Researcher: The target is the UPF0122 protein GX001_03695 from an Acholeplasmataceae bacterium, possibly just one domain of it: MLRKLEKYNNLFDVYQKLLTEKQSNYFKMYYQKDYSLQEIADYYHVSRNAVYDQLKKTIAKLSDLEEKLKIVFKNEYRWHQYQRYLETKDEKYLKKMIEMEDENGI

The starting binder is a nanobody of 121 residues: QVQLVESGGGLVQPGGSLRLSCAASGISIIPNTMGWYRQAPGKQRELVARSSSYFITEYADSVKGRFTISRDNDKSTVYLQMNSLKPEDTAVYYCNIEFWDLQPERVAESWGQGTQVTVSS

The predicted pose of the binder on its target:
């Protein structure tokens, strides 16, 4: 039940400043603090459906941001290459990390 | 709403290769776990490959080194590259997505209709 929360939090950690305050607060309460939809609704004096709609829109927005900006992908790629280097001691994996940065011009 | 459509199955000789595709609609694959399962006649459906993140994958022991799961997020598509195919790989292959459903609040799964892979000499 909690296994997928890590993946949503990875998106949130990167993109949360591009969310509205409402979107961020609902995400934190639901996915990080384990409040129910009804508990969030009660806290903010809104309907359960309003909380549901905001969370659904927030996940869609985080996914769209990652599709376009790929920041989580790039971070995980660099981490993955570094882990391969630690396991093999083969410098090609360090070069792949550098090539990723050069290819994207960042 | 969530729909998964598999393609790329067929008849192939032992030692051959196939690439399966799974196109997803009605949901983003990016925050979700994607998987390939297979079911041979008279057997239970079994995991073949799972992709839980960009670089975190899991494979059944019987396919390690021969099969590779991958994603194309721009196309909302998951692939299974199958190399060095054997007769025991003959099965219907199903694409799966695991996601956190909000209504009702639960871990949920959706499945494609499947694509037949037949490995025959």
């Amino acid at each position: 039940m909690l296994r997928k929360l890590e993946k949503y939090n990875n998106l949130f950690d990167v993109y949360q400043k591009l969310l509205t305050e409402k979107q961020s607060n609902y995400f934190k309460m639901y996915y990080q603090k384990d409040y129910s939809l009804q508990e969030i609704a009660d806290y903010y004096h809104v309907s359960r459906n309003a909380v549901y709609d905001q969370l659904k829109k927030t996940i869609a927005k985080l996914s769209d941001l990652e599709e376009k900006l790929k920041i989580v992908f790039k971070n995980e790629y660099r981490w993955h290459q570094y882990q391969r280097y630690l396991e093999t001691k083969d410098e090609k994996y360090l070069k792949k990390m550098i090539e990723m940065e050069d290819e994207n011009g960042i | 709403q969530v729909q998964l459509v598999e393609s790329g199955g067929g008849l192939v000789q032992p030692g051959g290769s196939l690439r399966l595709s799974c196109a997803a609609s009605g949901i983003s694959i990016i925050p979700n776990t994607m998987g390939w399962y297979r079911q041979a006649p008279g057997k239970q459906r079994e995991l073949v490959a799972r992709s839980s993140s960009y670089f975190i994958t899991e494979y059944a022991d019987s396919v390690k080194g021969r099969f590779t799961i991958s994603r194309d997020n721009d196309k909302s598509t998951v692939y299974l590259q199958m190399n060095s195919l054997k007769p025991e790989d003959t099965a219907v292959y199903y694409c799966n997505i695991e996601f956190w459903d909000l209504q009702p609040e639960r871990v949920a799964e959706s499945w494609g209709q499947g694509t037949q892979v037949t490995v025959s000499s």

Where does it sit?

Modeller: On a mostly helical surface. The structures and binding effects here are all computed predictions, with no experimental measurements behind them. Numbering runs sequentially along each chain, not by an antibody scheme.

In the binder's CDR1 loop, I30 lies against target L11, E66 and E67. In CDR2, Y54 and F55 cover a patch around target F73. In CDR3, W100, L102 and E105 gather around target Y30. Framework D74 forms a salt bridge with target K70.

Researcher: What do I30N, S52G and Y54W do to the binder?

Modeller: The variant ranks far worse than the start, which remains the working design. Originally, binder I30 and S52 make backbone hydrogen bonds to target K7, and binder Y54 hydrogen-bonds to target E66. The variant cannot be placed reliably. Losing isoleucine's hydrophobic surface or tyrosine's hydroxyl could matter, but the edits cannot be separated.

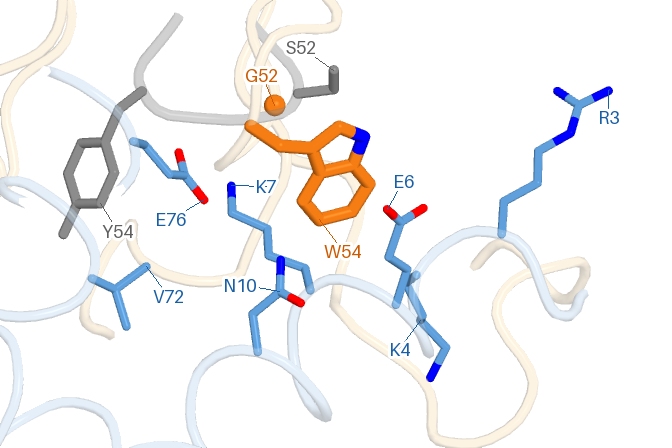
Y54W and S52G laid onto the earlier pose near target K7, V72 and E76, with old side chains gray, new ones orange and target residues blue. These views use one predicted model apiece and draw its polar contacts as dashes; the text follows the consensus of the predictions, so the two can differ.

Researcher: And I30L with Q103Y?

Modeller: That pair is expected to hurt greatly. Binder I30 rests on target L11, E66 and E67, and binder Q103 on target Y52, but the variant's contacts are uncertain. Leucine branches differently from isoleucine and tyrosine is bulkier than glutamine, so either might fit poorly.

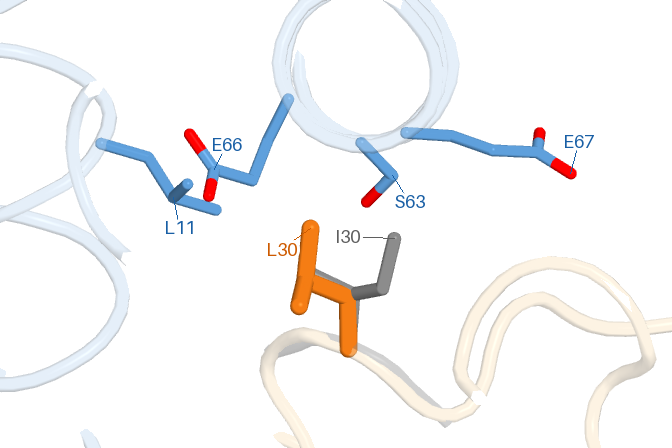
I30L overlaid on the earlier pose beside target L11, S63, E66 and E67.

Researcher: How about N32D and W100M?

Modeller: The variant scores far below the working design. Binder N32 hydrogen-bonds to target Y8, while binder W100 touches target M1, Y30 and Y31 and hydrogen-bonds to that Y30. No dependable pose emerges after the edits. Methionine lacks tryptophan's broad ring and donor NH, and aspartate adds a charge, so both are plausible costs.

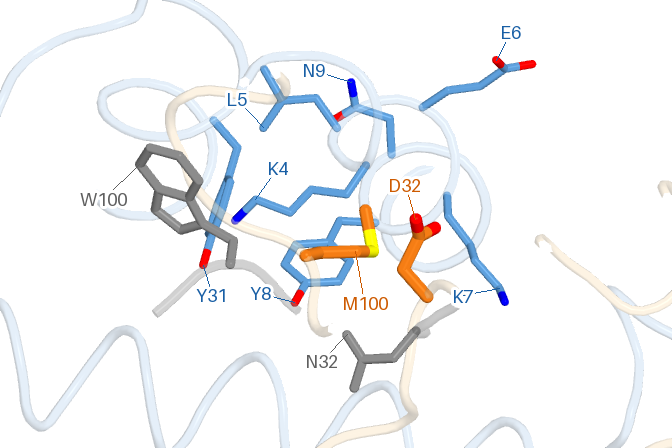
W100M and N32D placed on the earlier pose near target K7, Y8 and Y31.

Researcher: What comes of I29T, Y54W and F55Y?

Modeller: They are expected to reduce affinity sharply. Binder I29 only grazes target K7, whereas binder Y54 lies against target E66, V72 and F73, and binder F55 against target F73, E76, Y77 and H80. Enlarging both aromatic side chains may spoil that fit, though there is no trustworthy pose to confirm it.

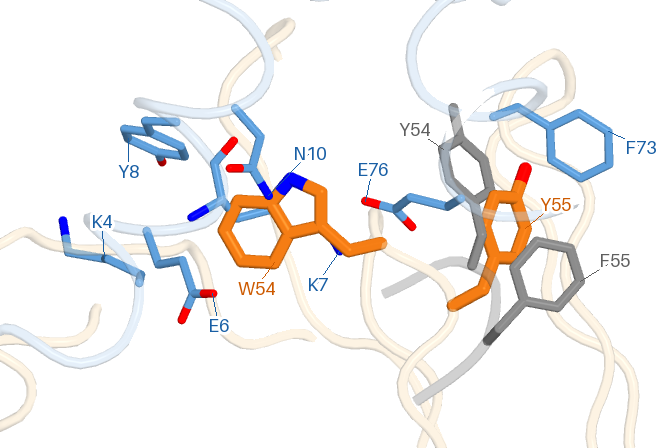
Y54W and F55Y on the earlier pose, with target K7, F73 and E76.

Researcher: What about Q103A with E105R?

Modeller: This variant ranks better and becomes the working design. Binder A103 still touches target Y52, suggesting that a small side chain suffices. Binder E105 had a salt bridge to target R48. Arginine pairs with target D34 instead and hydrogen-bonds to the backbone of target Y30 and Y35, so either charge can find a partner here.

Elsewhere, binder S28, P31 and Y54 gain contacts with target S63, L11 and E76 respectively, while binder W100 stops packing against target Y30. Neither edit can be credited alone.

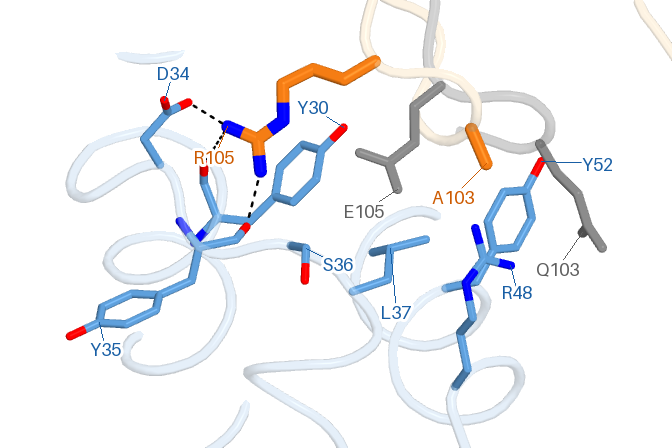
E105R and Q103A among target Y30, D34, R48 and Y52.

Researcher: From there, what do R105E and V107E do?

Modeller: They score far below the working design. Reversing the charge at binder 105 removes the partner for target D34, and binder V107, which leans on target K4, becomes acidic too. The loop may tolerate the extra negative charge poorly, but its placement is too uncertain to tell.

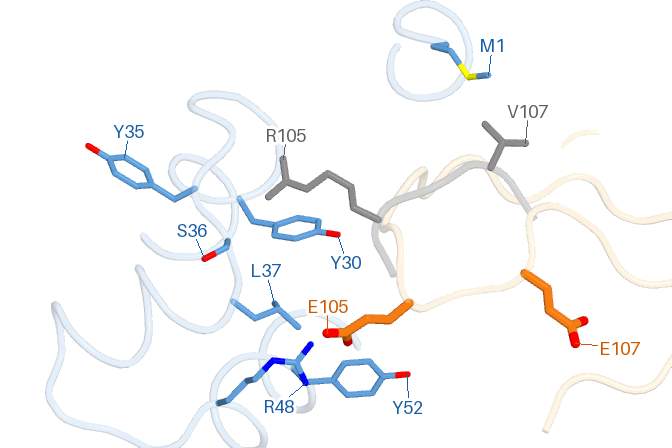
R105E and V107E laid onto the earlier pose near target M1, Y30, L37 and R48.

Researcher: And I56T together with R105E and V107E?

Modeller: That also ranks far worse. Binder I56 has no lasting contact with the target, and no reliable pose results. Threonine there evidently does not compensate for replacing binder R105 and V107.

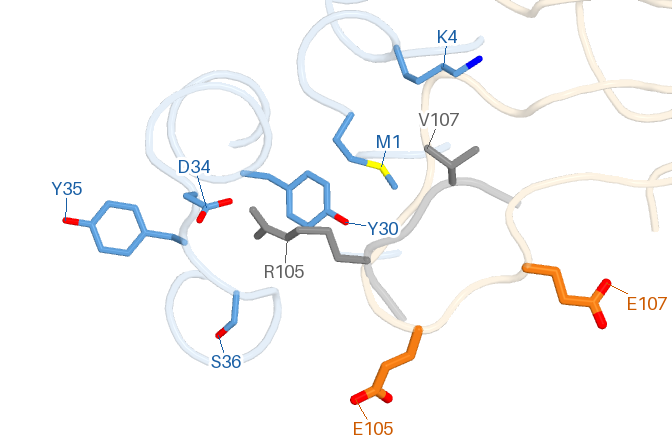
R105E and V107E overlaid on the earlier pose beside target K4, Y30 and D34.

Researcher: What about F99Y with R105E and V107E?

Modeller: This combination is expected to hurt badly. Binder F99 only brushes target Y8, and adding a hydroxyl to it leaves the variant's placement unresolved. The shared edits at 105 and 107 are the likely burden.

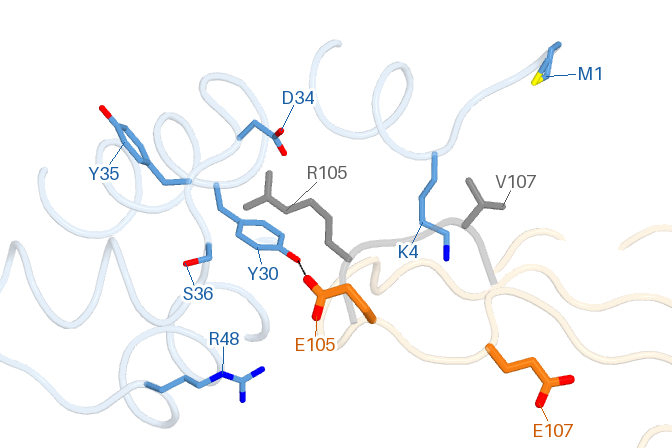
R105E and V107E with target K4, Y30, D34 and R48.

Researcher: How does P31G fare alone?

Modeller: It scores far below the working design. Here binder P31 nestles against target Y8 and L11. Glycine removes the ring and loosens the backbone, and either effect could explain why no convincing pose remains.

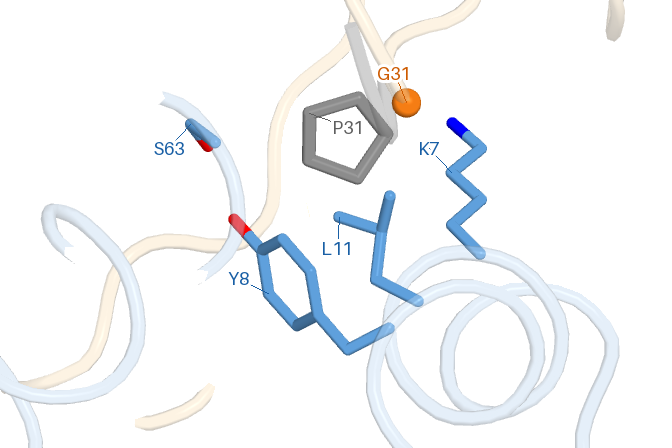
P31G beside target K7, Y8, L11 and S63.

Researcher: What happens with P104R, R105E and V107E?

Modeller: They are expected to enhance affinity, and all three enter the working design. Binder 105 trades target D34 for the salt bridge to R48, and hydrogen-bonds to target Y30 and the backbone of L37. Binder 107 moves from target K4 to a salt bridge with R3. Binder A103 gains a backbone hydrogen bond to target R48, and binder W100 reaches target K4. Meanwhile, binder S28 and N32 lose their hydrogen bonds to target S63 and Y8, and binder P31 leaves target L11.

Since R105E and V107E alone rank far worse, P104R makes the difference in this combination. Neither proline nor arginine holds a contact there, so it may act through loop shape or charge balance.

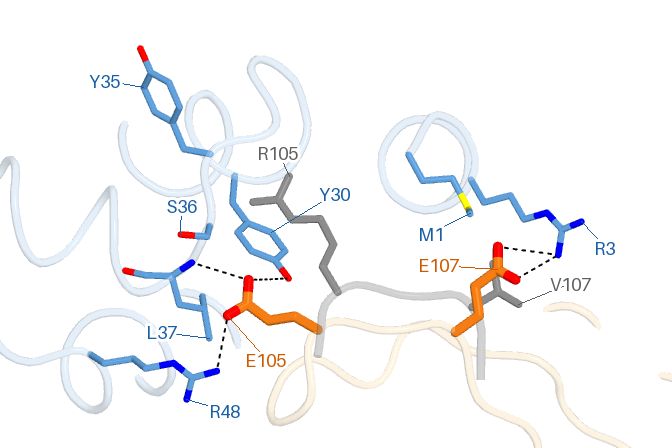
R105E and V107E among target R3, Y30, L37 and R48.

Researcher: And S53N, W100L and E107W?

Modeller: The variant ranks far worse. Binder L100 touches target Y31 but lacks tryptophan's contact with target K4 and hydrogen bond to Y30. Binder W107 lies on target K4 and L5, giving up the bridge to R3, while binder 53 stays peripheral. Binder E105 also loses its bond to target Y30. New packing, including binder I30 against target S63, apparently cannot repay these polar losses.

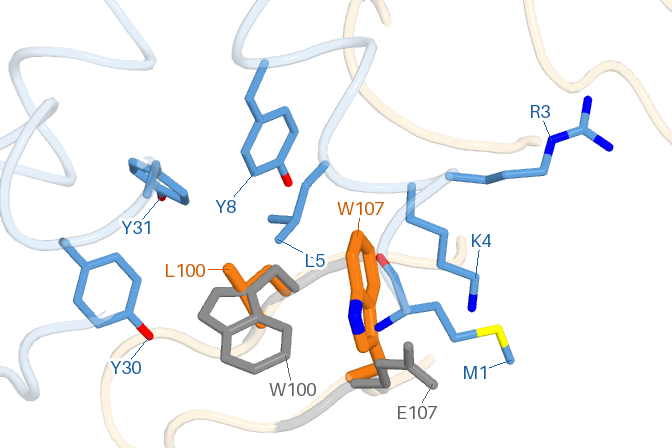
W100L and E107W near target R3, K4, L5, Y30 and Y31.

Researcher: What does F99Y do by itself?

Modeller: It scores about level with the working design and is not kept. Binder F99 now just skims target K7, and tyrosine makes no persistent contact, so there seems little to gain or lose.

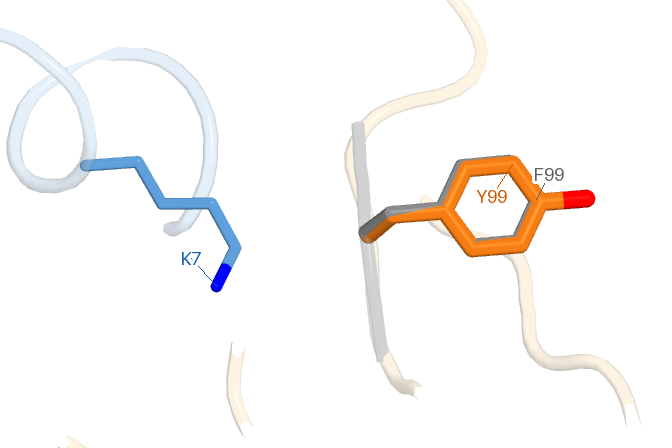
F99Y with target K7.

Researcher: How about Y54K and F99V?

Modeller: They are expected to reduce affinity greatly. Binder K54 keeps contact with target F73 but loses V72 and the hydrogen bond to E66. Despite its charge, it forms no salt bridge with that glutamate. Binder S53 gains a hydrogen bond to target E76, and binder 99 stays marginal, so the missing tyrosine is the likelier cause.

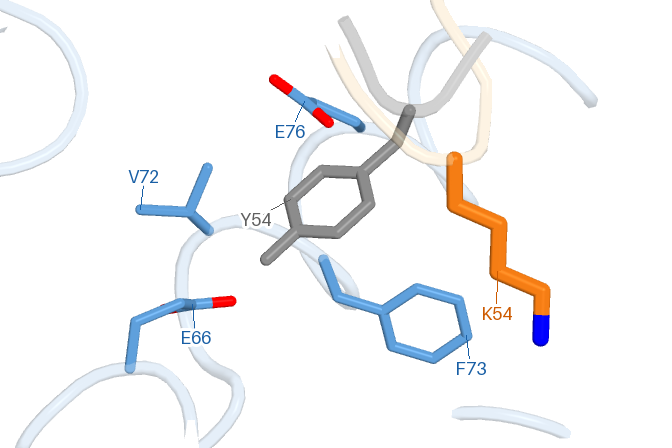
Y54K among target E66, V72, F73 and E76.

Researcher: And I30K with E107D?

Modeller: This variant scores far below the working design. Binder I30 fits against target E66 and E67, while lysine hardly reaches them. Binder D107 keeps the bridge to target R3 and hydrogen-bonds to the backbone of target M1. However, binder Y54 loses its bond to target E66 and contact with V72, and binder D74 loses its bridge to target K70. I infer that position 30 needs hydrophobic shape more than opposite charge, as glutamates also offer methylene groups to pack against.

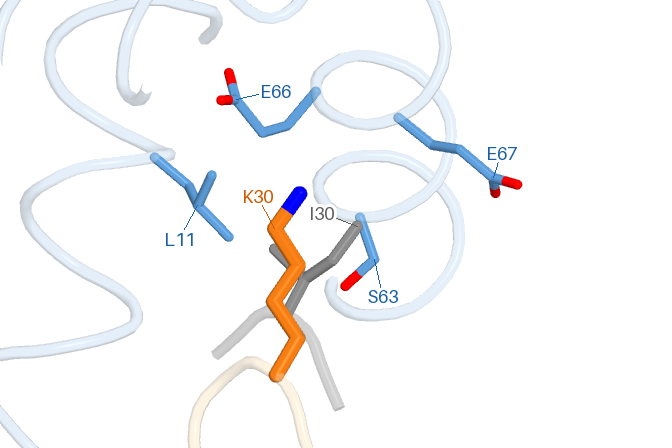
I30K beside target L11, S63, E66 and E67.

Researcher: What do L102V and E107K give?

Modeller: A variant that ranks worse. Binder V102 retains target Y30, Y52 and L55, exchanging K56 for L37. Binder K107 loses the bridge to target R3, whose charge it now shares, and binder E105 comes away from target Y30. The largely preserved hydrophobic packing may limit the damage.

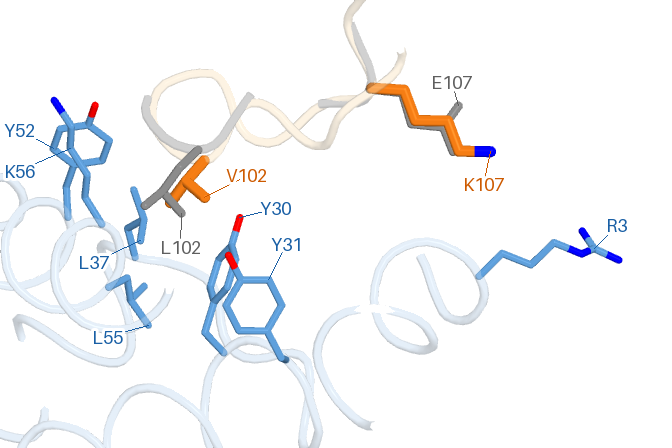
L102V and E107K with target R3, Y30, Y52, L55 and K56.

Researcher: And E98L?

Modeller: The ranking is essentially unchanged, and the working design keeps E98. That binder residue makes a backbone hydrogen bond to target K7, whereas leucine has no stable contact. The bond appears dispensable in this setting.

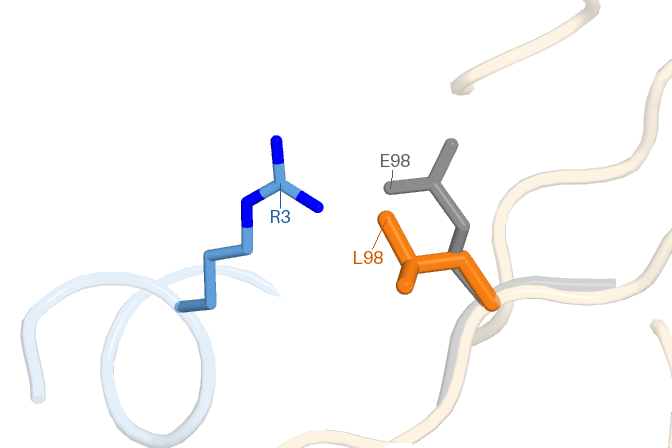
E98L with target R3.

Researcher: What does P31G do on this working design?

Modeller: Here it is expected to help, and it is carried forward. Binder 31 trades packing against target Y8 for a backbone hydrogen bond to K7. Binder N32 also hydrogen-bonds to that lysine, binder W100 settles against it, and binder I30 gains target S63.

The same edit ranks far worse before the edits at 104, 105 and 107, when proline also touches target L11. With that contact already gone, the ring may be cheaper to lose, and glycine's flexibility may let the loop close around target K7.

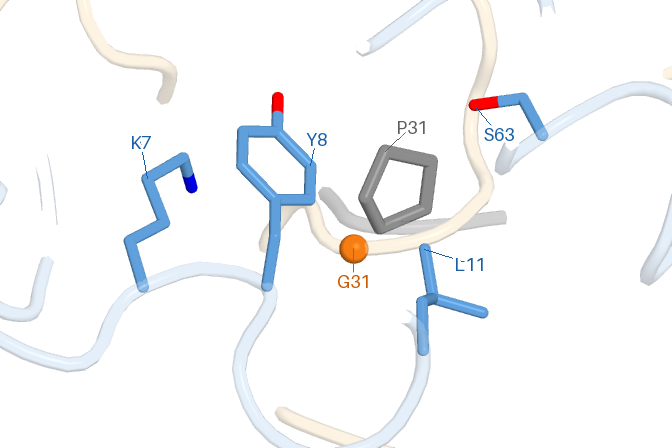
P31G among target K7, Y8, L11 and S63.

Researcher: What about I30T, F99N and A108P?

Modeller: Together they rank far worse. Binder T30 loses isoleucine's hold on target L11, S63, E66 and E67. The nanobody shifts, and its G31 and W100 lose their contacts with target K7. The smaller, polar threonine is a natural suspect because binder 99 and 108 scarcely meet the target, though those edits could reshape CDR3.

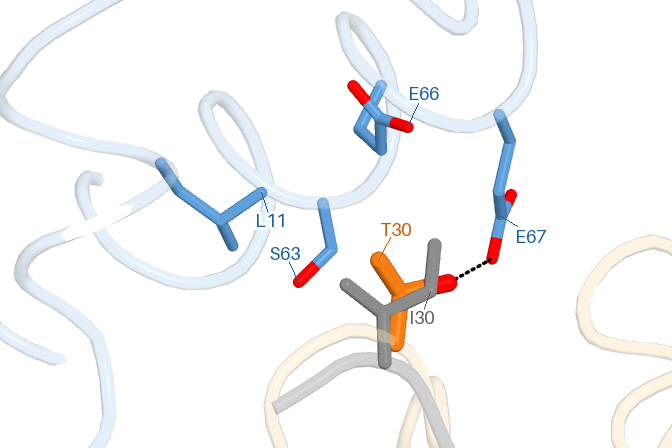
I30T near target L11, S63, E66 and E67.

Researcher: And L102D?

Modeller: It is expected to hurt severely. Binder L102 sits among target Y30, Y52, L55 and K56. Aspartate gains hydrogen bonds to target Y30 and Y31 but leaves L55 and K56, and binder E105 loses its bond to target Y30. Putting a charge into this largely hydrophobic patch probably costs more than the new bonds return.

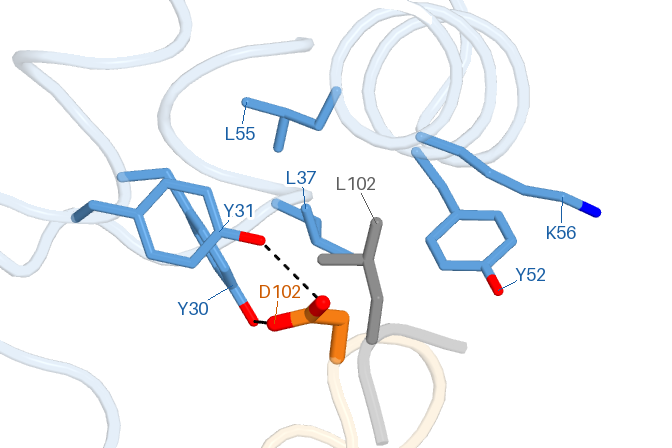
L102D among target Y30, Y31, Y52, L55 and K56.

Researcher: Which design comes out best overall?

Modeller: The one carrying P31G, Q103A, P104R and V107E, with E105 restored. It ranks far better than the start, and its interface is predicted with confidence: QVQLVESGGGLVQPGGSLRLSCAASGISIIGNTMGWYRQAPGKQRELVARSSSYFITEYADSVKGRFTISRDNDKSTVYLQMNSLKPEDTAVYYCNIEFWDLAREREAESWGQGTQVTVSS

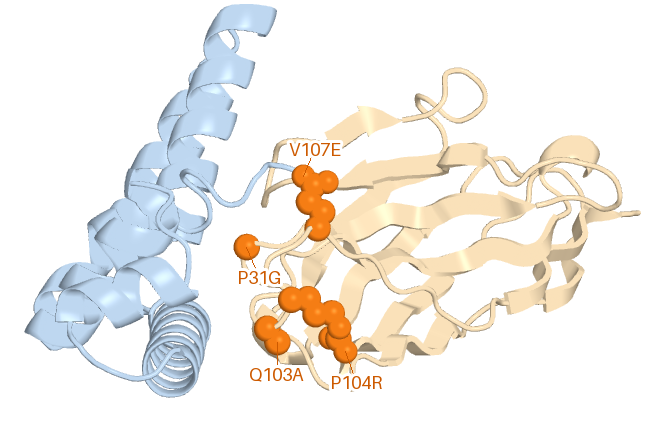
The whole final complex, with the target pale blue, the binder pale orange and side chains that differ from the start as orange spheres.

Researcher: So what does this target want from a binder?

Modeller: The predictions favor hydrophobic anchors in each loop. Binder I30 fits against target L11, S63, E66 and E67, aromatic binder Y54 and F55 cover the patch around target F73, and binder L102 fills the space by target Y30, Y52 and L55.

Around these, they favor specific polar partners. Binder Y54 hydrogen-bonds to target E66, binder W100 and E105 to target Y30, and binder G31 and N32 to target K7. Binder E105 also pairs with target R48, and a small residue suffices at binder 103. Binder E107 is less settled, ending against target M1 without its earlier bridge to R3.

Some preferences depend on context: the glutamates at binder 105 and 107 are favored together only alongside R104, and G31 only once those are present. The predictions argue against aspartate at binder 102 and, less directly because those edits come in groups, against replacing binder I30, Y54 or W100. In particular, they do not favor swapping a well-packed side chain for lysine just because a target glutamate lies nearby.